Designing a Minibinder Against an EthD Family Reductase

Our target is an EthD family reductase from Polyangium. The site is a largely helical surface, joined by neighboring loops and a short stretch of strand.

The target sequence is: MYRVTILYPHAEGKRFDLDYYVQKHVPMVRALLGPFGLRSAEVAEGLPRNGAPPPFVVIASMTFDSLEDFQRGMAQHGRQINEDLPSYTDMKPTFQVSRIL

Our starting minibinder, 89 residues long, is: GYEYEVILPSKIDLEKKREEIAEKAEEVLREIEEDEDVLMFMLFIVPTPKGSLIAFQFVSRKSPEEVKEKFREYAERLLKIIKEFAASQ

The predicted pose of the binder on its target:
């Protein structure tokens, strides 16, 4: 199993619309990528610690049966998914693919 | 966002060359990473019955009309490098 992690780093003056992300963006991603072996999608909101903002305001994770499934889903639907990014944030996400042990 | 797609007459081997392609494309990839108009860039290499589908996907706050020529130029520079690897197959 493989995990695709999207990390939205905290940056001063940058916005993240969490309500839109959870209620609009993530449901759209689930619908579009579900046929491509998407097993789970989780969203975690970063919490302040010791009076400092979290390093990441949001961390999202998807789990797939295979990376080929993820790549096919994104090749077909990635434009629609990625076009939605400005609707909820002006942050540059970082992206990591991992194998679940 | 903005997307370029092309099918090259090459298959699975291009995905195996991803790391080598990235090394050769380091200058273009650095320019993309440093470009404030690019919120996200993704490259997909997917086998199809007609060959390898190469998809370049860009995300920007600017309208497609404002950025499409620049993003096309990025994609074409990357595609030139990928075609060199396809020719070696």
């Amino acid at each position: 199993m493989y995990r695709v992690t999207i990390l939205y780093p905290h940056a001063e003056g940058k916005r993240f619309d969490l309500d839109y992300y959870v209620q609009k963006h993530v449901p759209m991603v689930r619908a579009l990528l579900g046929p491509f072996g998407l097993r789970s999608a989780e969203v975690a909101e970063g919490l302040p610690r010791n009076g400092a903002p979290p390093p990441f305001v949001v961390i999202a994770s998807m789990t797939f049966d295979s990376l080929e499934d993820f790549q096919r889903g994104m090749a077909q639907h990635g434009r629609q998914i990625n076009e939605d990014l400005p609707s909820y944030t002006d942050m540059k996400p970082t992206f990591q693919v991992s194998r679940i042990l | 966002g903005y997307e370029y797609e092309v099918i090259l007459p090459s298959k699975i081997d291009l995905e195996k060359k991803r790391e080598e392609i990235a090394e050769k494309a380091e200058e273009v990839l650095r320019e993309i990473e440093e470009d404030e108009d690019v919120l996200m860039f993704m490259l997909f290499i997917v086998p199809t019955p007609k060959g390898s589908l190469i998809a370049f996907q860009f995300v920007s706050r600017k309208s497609p009309e404002e950025v499409k020529e620049k993003f096309r130029e990025y994609a074409e520079r990357l595609l030139k490098i990928i075609k060199e690897f396809a020719a070696s197959q």

All structures and outcomes here come from computed models of the complex, not from measurements. Each design is compared with the parent sequence, meaning the best so far, and mutations are always in the binder.

Might E3K+I21V+A55I make this a weaker binder? Yes, it is predicted to be weaker. Strand residue Glu3 lies against the target's Arg79, so lysine may bring like charges together. Ile21, in the first helix, and Ala55, in the third strand, have no steady target contacts. The mutant cannot be placed reliably, and no single mutation can be blamed.

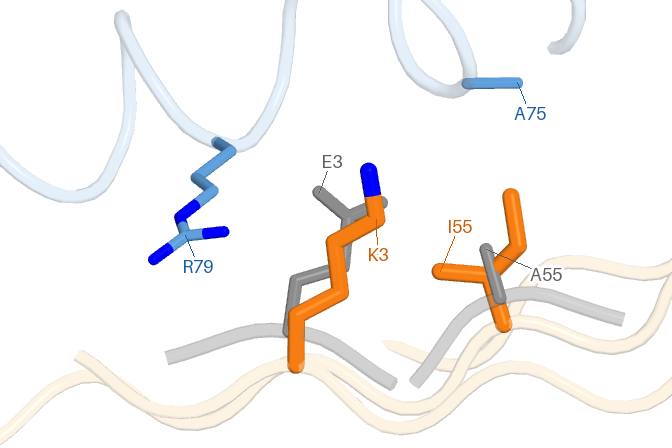
E3K and A55I are shown with target Ala75 and Arg79, with old side chains gray, new ones orange and target residues blue. The close-ups each come from a single predicted structure, whose polar contacts are dashed; the discussion ignores those that don't recur across predictions.

Does L39N undermine what the parent sequence already does well? Yes, predicted binding suffers. Leu39, on the second strand, rests against the target's Leu85. With asparagine, the model finds no convincing arrangement, perhaps because a polar amide cannot replace that hydrophobic pairing.

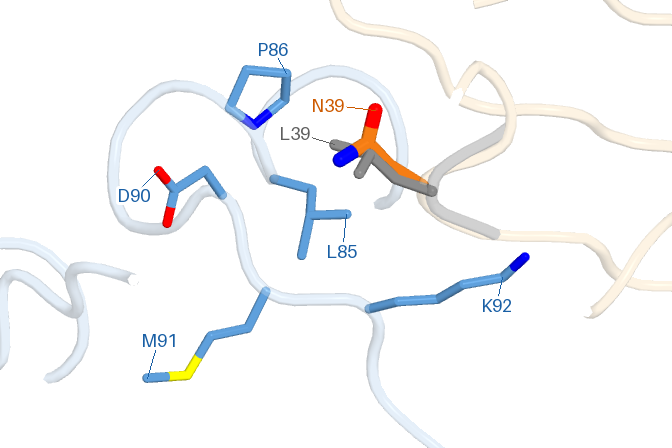
L39N is shown with target Leu85, Pro86 and Asp90 through Lys92.

Does D35P+L39F+M42R weaken the interaction? Yes, the modelled interaction weakens. Loop residue Asp35 only grazes the target's Lys92, but Leu39 meets its Leu85, and strand residue Met42 meets its Met74 and Phe95. Burying arginine there could be costly, though the mutations come together and the resulting pose is uncertain.

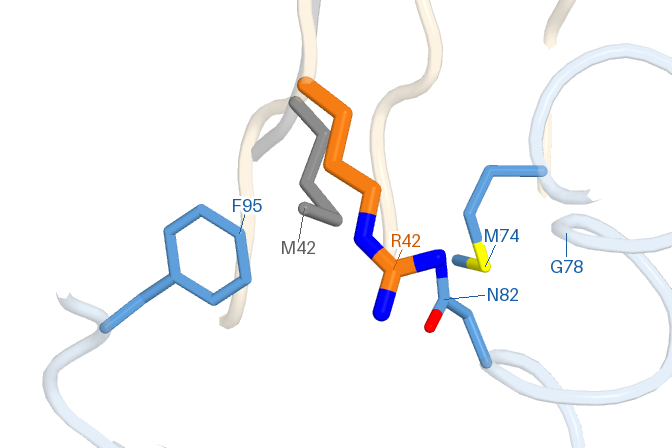
M42R, laid onto the earlier pose, is shown with target Met74, Gly78, Asn82 and Phe95.

Does binding survive E15F intact? Yes, it is predicted to stay about the same. In the first helix, Glu15 hydrogen-bonds to the target's Gln71, whereas phenylalanine lies across Leu67, Glu68 and Gln71. The packing seems to repay the lost bond, and the starting sequence remains the parent.

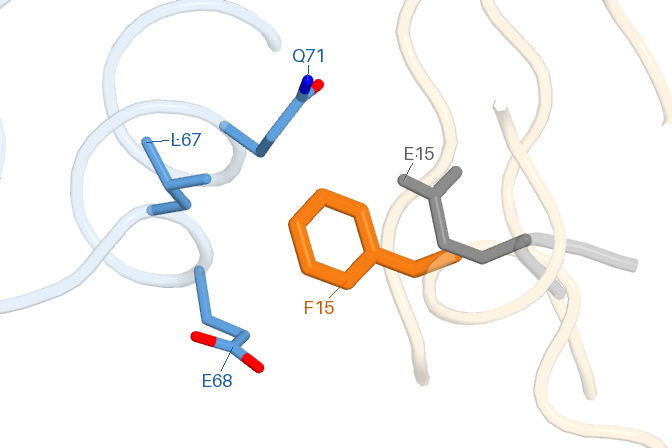
E15F is shown with target Leu67, Glu68 and Gln71.

What's the verdict on Q57N? Favorable: stronger predicted binding. Gln57, on the third strand, touches the target's Gly78 and hydrogen-bonds to Asn82 and the Met74 backbone. The shorter asparagine only skims Arg79, Asn82 and Glu83. Elsewhere, binder Glu3 gains a salt bridge to Arg79, Ile32 gains a backbone bond to Lys92, and Phe44 shifts from Gln71 to Ala75, while Glu15 releases Gln71 and Met42 leaves Phe95. Shortening this side chain may let the interface resettle. Q57N is carried forward.

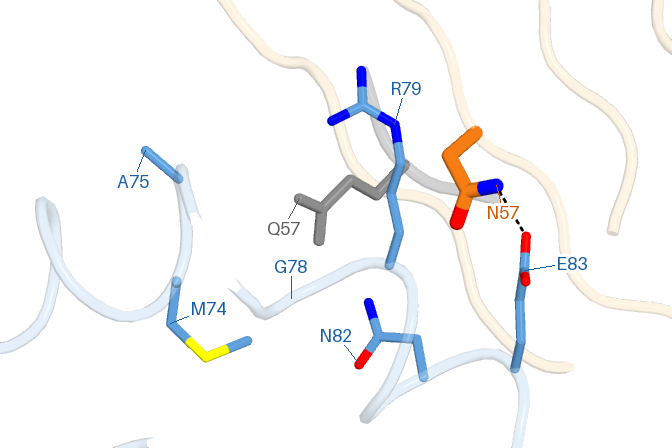
Q57N is shown with target Met74, Gly78, Arg79, Asn82 and Glu83.

Would you expect a weaker binder from E15F+F44I+A55V? It is predicted to be stronger, in fact. Position 15 goes from no steady contact to covering the target's Leu67, Glu68 and Gln71. On the second strand, Phe44 touches Ala75 and Arg79, while Ile44 nestles against Gln71, Met74 and Ala75. Position 55 loses its faint touch on Arg79. Binder Val46 gains packing and Asn57 bonds to Asn82, although the Glu3 salt bridge and Ile32 bond disappear. Isoleucine may fit the helix better, but this design cannot apportion credit. All three mutations join the parent sequence.

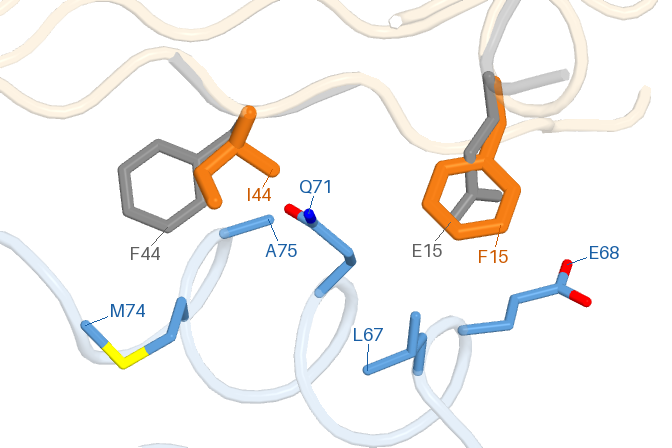
F44I and E15F are shown with target Leu67, Glu68, Gln71, Met74 and Ala75, the old binder laid onto the new pose.

Does M40S undercut the parent sequence? Yes, in the prediction it does. Met40, on the second strand, presses against the target's Asn82, while serine hardly reaches Asn82, Leu85 or Phe95. The small side chain probably leaves a gap that new contacts from binder Ile32 and Leu39 cannot offset.

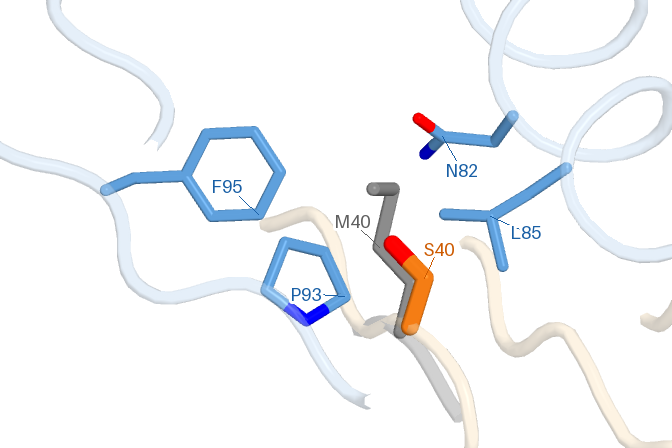
M40S is shown with target Asn82, Leu85, Pro93 and Phe95.

Does F15K loosen the interaction? No, the computed interaction is essentially unaffected. The ring's packing against the target's Leu67, Glu68 and Gln71 gives way to a salt bridge with Glu68, and binder Glu3 regains its bridge to Arg79. Position 15 apparently accepts several chemistries. The parent sequence keeps phenylalanine.

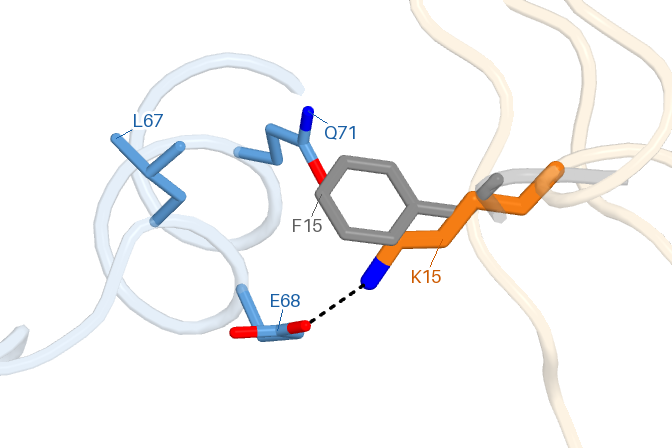
F15K is shown with target Leu67, Glu68 and Gln71.

Does binding come through E3Q+V38S intact? Yes, and it is predicted to improve. Gln3 lies against the target's Arg79 as glutamate does, and loop residue Ser38 keeps valine's backbone hydrogen bond to Lys92. New backbone bonds appear elsewhere, from binder Gly1 to Arg79 and Ile45 to Gln71. A subtle repositioning may explain the gain, though neither mutation is tested alone. Both are carried forward.

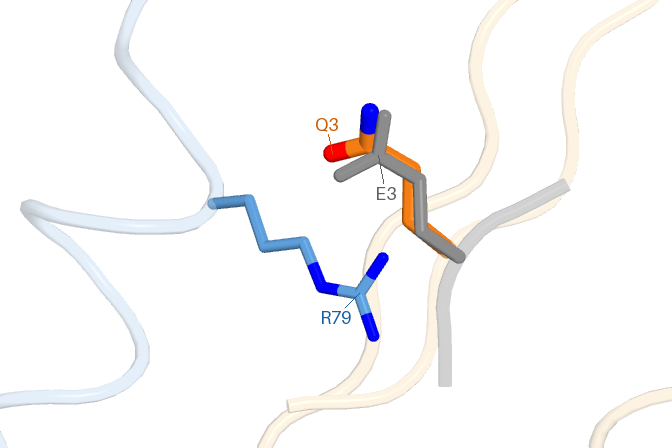
E3Q is shown with target Arg79.

How should we judge R18F? Indifferent: no real change in predicted binding. Arg18, in the first helix, brushes the target's Leu67, and phenylalanine merely brushes Gln71. Although binder Ile45 loses its backbone bond, position 18 seems too peripheral to matter much. Arg18 stays.

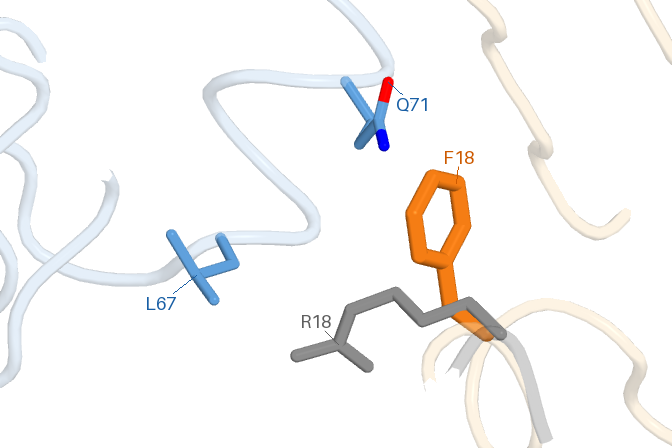
R18F is shown with target Leu67 and Gln71.

Can you tell me whether E33R+L43F+I44F gives a weaker binder? Yes, weaker by prediction. Helix position 33 keeps its backbone bond to the target's Lys92, and strand position 43 still scarcely meets Gln71. Phe44 retains Gln71 and Met74 but trades Ala75 for Phe70. The ring may fit poorly, although any of the mutations could contribute.

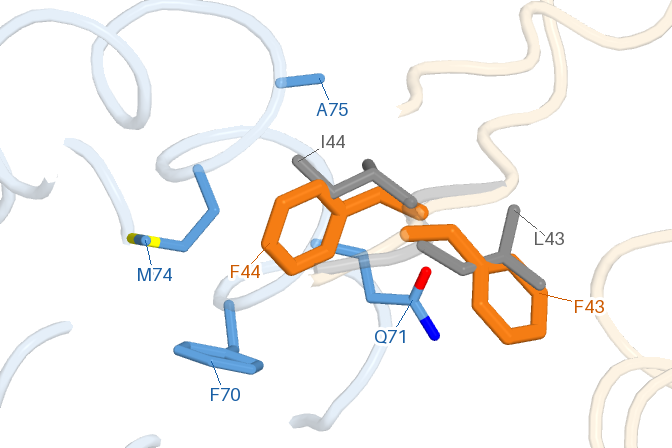
I44F and L43F are shown with target Phe70, Gln71, Met74 and Ala75.

Does I32D undermine the parent sequence's hold? Yes, the modelled hold weakens. Ile32, in the first helix, only grazes the target's Lys92, while aspartate forms both a salt bridge and a backbone bond with it. Meanwhile, binder Phe15 loses Glu68. The new charge pair may not repay the cost of removing a hydrophobic residue from the helix.

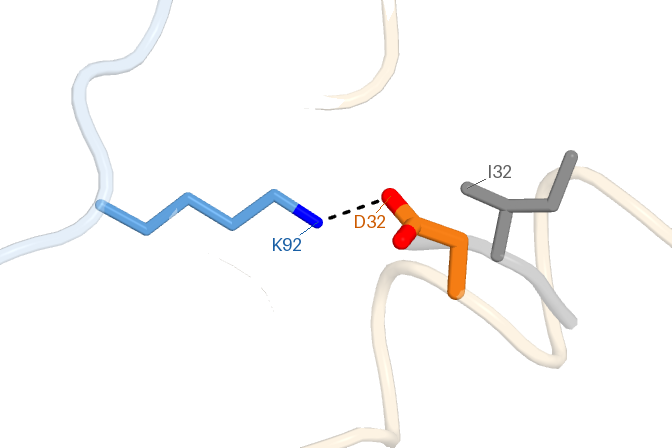
I32D is shown with target Lys92.

Does E34P+M42Q+R61K weaken the interaction? Yes, and the predicted loss is large. In the parent sequence, helix residue Glu34 skims the target's Lys92, Met42 contacts Met74 and Phe95, and loop residue Arg61 bonds to the backbones of Pro86 and Thr89. The mutant has no trustworthy pose. Proline may distort the helix and glutamine may spoil hydrophobic packing, but we cannot separate the three effects.

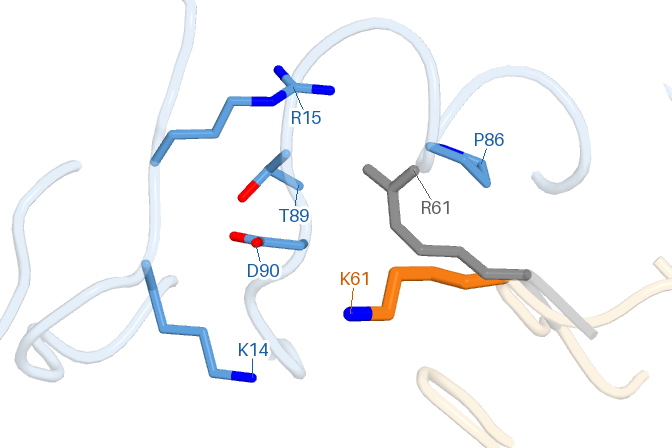
R61K is shown with target Arg15, Pro86, Thr89 and Asp90.

Does binding survive I45Y? Yes, it is intact in the model. This second-strand position bonds to the target's Gln71 through the backbone with either residue, which may explain the tolerance, even as binder Pro47 loses contact with Glu68. The parent sequence keeps Ile45.

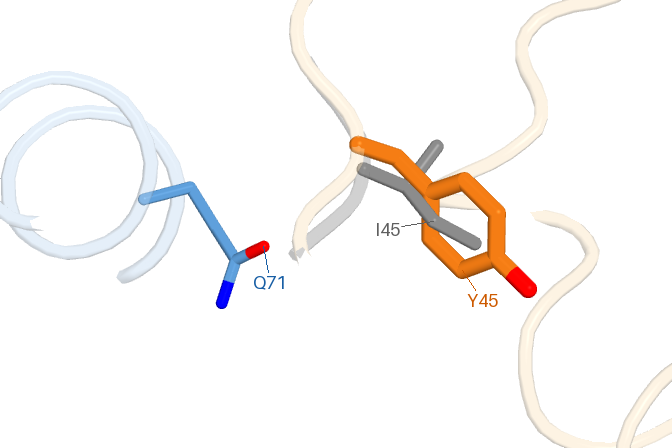
I45Y is shown with target Gln71.

What's the verdict on I44F alone? Unfavorable: weaker predicted binding. Phenylalanine keeps the target's Gln71 and Met74 but loses Ala75, and binder Met42 loses Met74. Now position 44 is isolated, and we can infer that compact, branched isoleucine suits this space better than a ring.

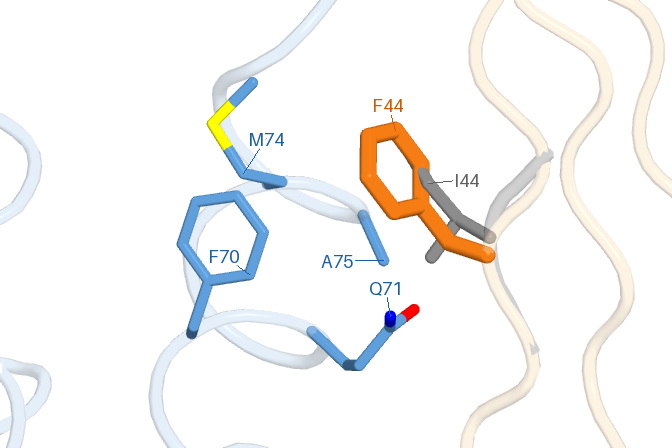
I44F is shown with target Phe70, Gln71, Met74 and Ala75.

Might R18I make a weaker binder? Not weaker, just equivalent in the prediction. A glancing contact with the target's Leu67 becomes one with Gln71. Binder Met40 gains Pro93 and Arg61 gains a salt bridge to Asp90, while Ile45 loses its backbone bond. Again this helix position looks peripheral, and the mutation is not kept.

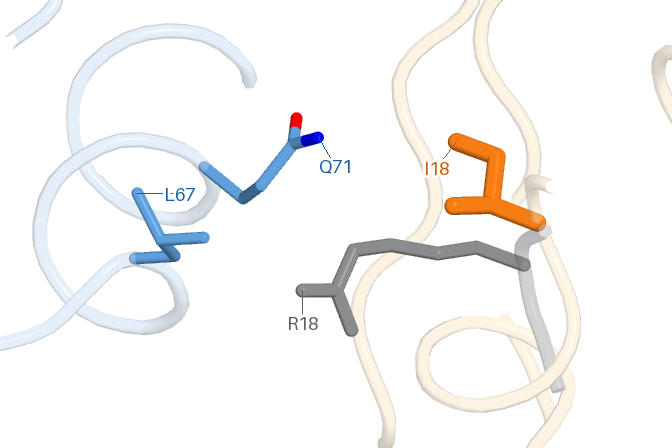
R18I is shown with target Leu67 and Gln71.

Does R61L undermine what the parent sequence does well? No, predicted binding keeps pace. Leucine preserves the loop's packing against the target's Pro86 and Asp90 but gives up the hydrogen bonds to Pro86 and Thr89. It also removes a positive charge near the target's Arg15, which may balance the loss. Arg61 stays.

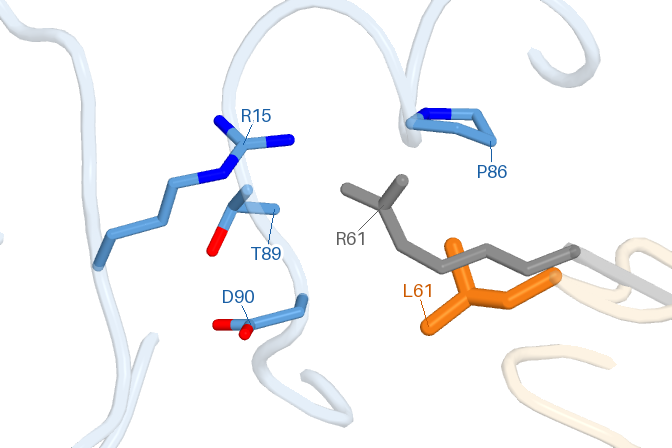
R61L is shown with target Arg15, Pro86, Thr89 and Asp90.

Does I44N loosen the interaction? Yes, the computed interaction weakens. Asparagine still touches the target's Gln71 and Met74, and even hydrogen-bonds to Gln71, but like phenylalanine it loses Ala75. This strand position appears to need both hydrophobic character and a suitable shape.

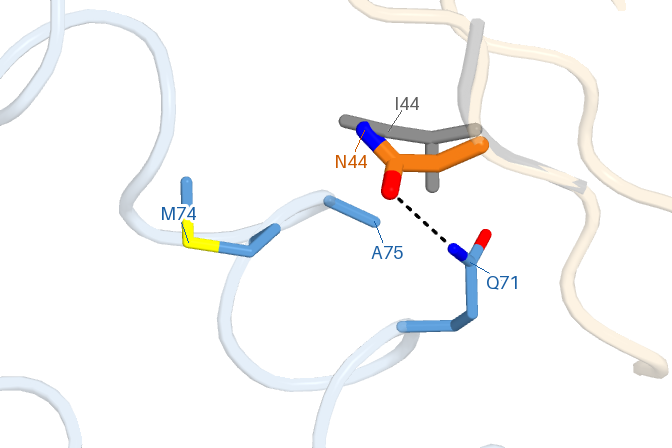
I44N is shown with target Gln71, Met74 and Ala75.

Does binding survive Q3T intact? No, it is predicted to weaken. Threonine, like glutamine, rests against the target's Arg79, but the backbone bonds from binder Gly1 to Arg79 and Ile45 to Gln71 vanish. The shorter, branched side chain may shift how the strands sit, despite new packing by binder Met42 and Val59.

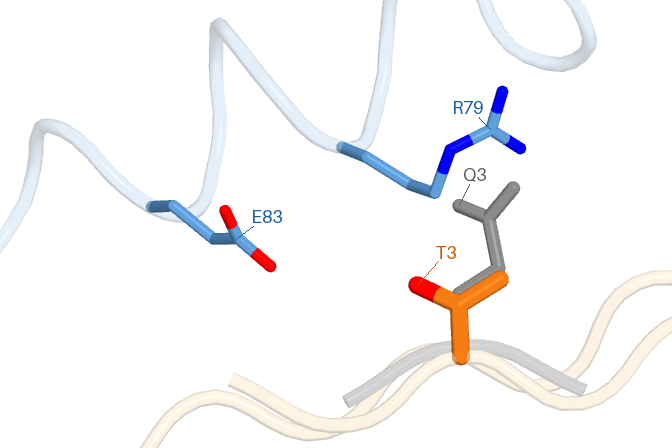
Q3T is shown with target Arg79 and Glu83.

The best design overall carries E3Q+E15F+V38S+F44I+A55V+Q57N. It is predicted to bind far better than the start, with a confidently modelled interface.

Its sequence is: GYQYEVILPSKIDLFKKREEIAEKAEEVLREIEEDEDSLMFMLIIVPTPKGSLIVFNFVSRKSPEEVKEKFREYAERLLKIIKEFAASQ

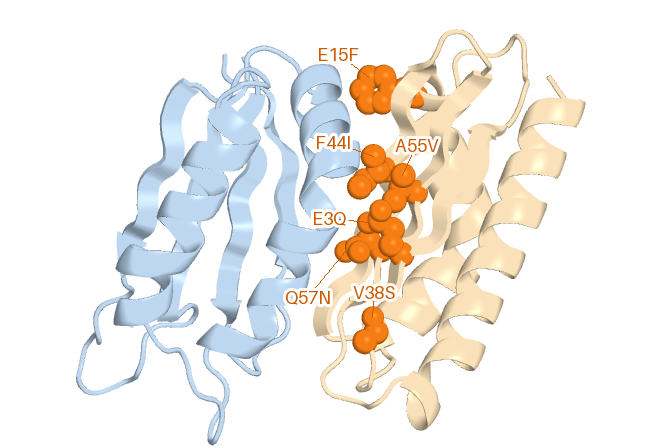
The final complex is shown with the target pale blue, the binder pale orange and side chains that differ from the start as orange spheres.

So what does this target want from a binder? The predictions favor a hydrophobic strand face: Leu39 against the target's Leu85, Met40 against Asn82, Leu85 and Phe95, and Ile44 against Gln71, Met74 and Ala75. Binder Met42 joins that face at Met74 and Phe95, though it is only ever mutated alongside other residues, and the untested Val46 and Val59 extend the packing.

Around this face, the predictions favor asparagine over glutamine at binder position 57, facing the target's Asn82, and glutamine over threonine at position 3, beside Arg79. Backbone hydrogen bonds to the target's Gln71, Arg79 and Lys92 line the edges. Binder positions 15, 18, 45 and 61 tolerate the single substitutions tried. The models argue against asparagine at 39, shrinking 40 to serine, a ring or an amide at 44, aspartate at 32 and, less certainly, polar or charged residues at 42. An extra hydrogen bond or salt bridge is no guarantee of better predicted binding when it costs a well-fitted hydrophobic side chain.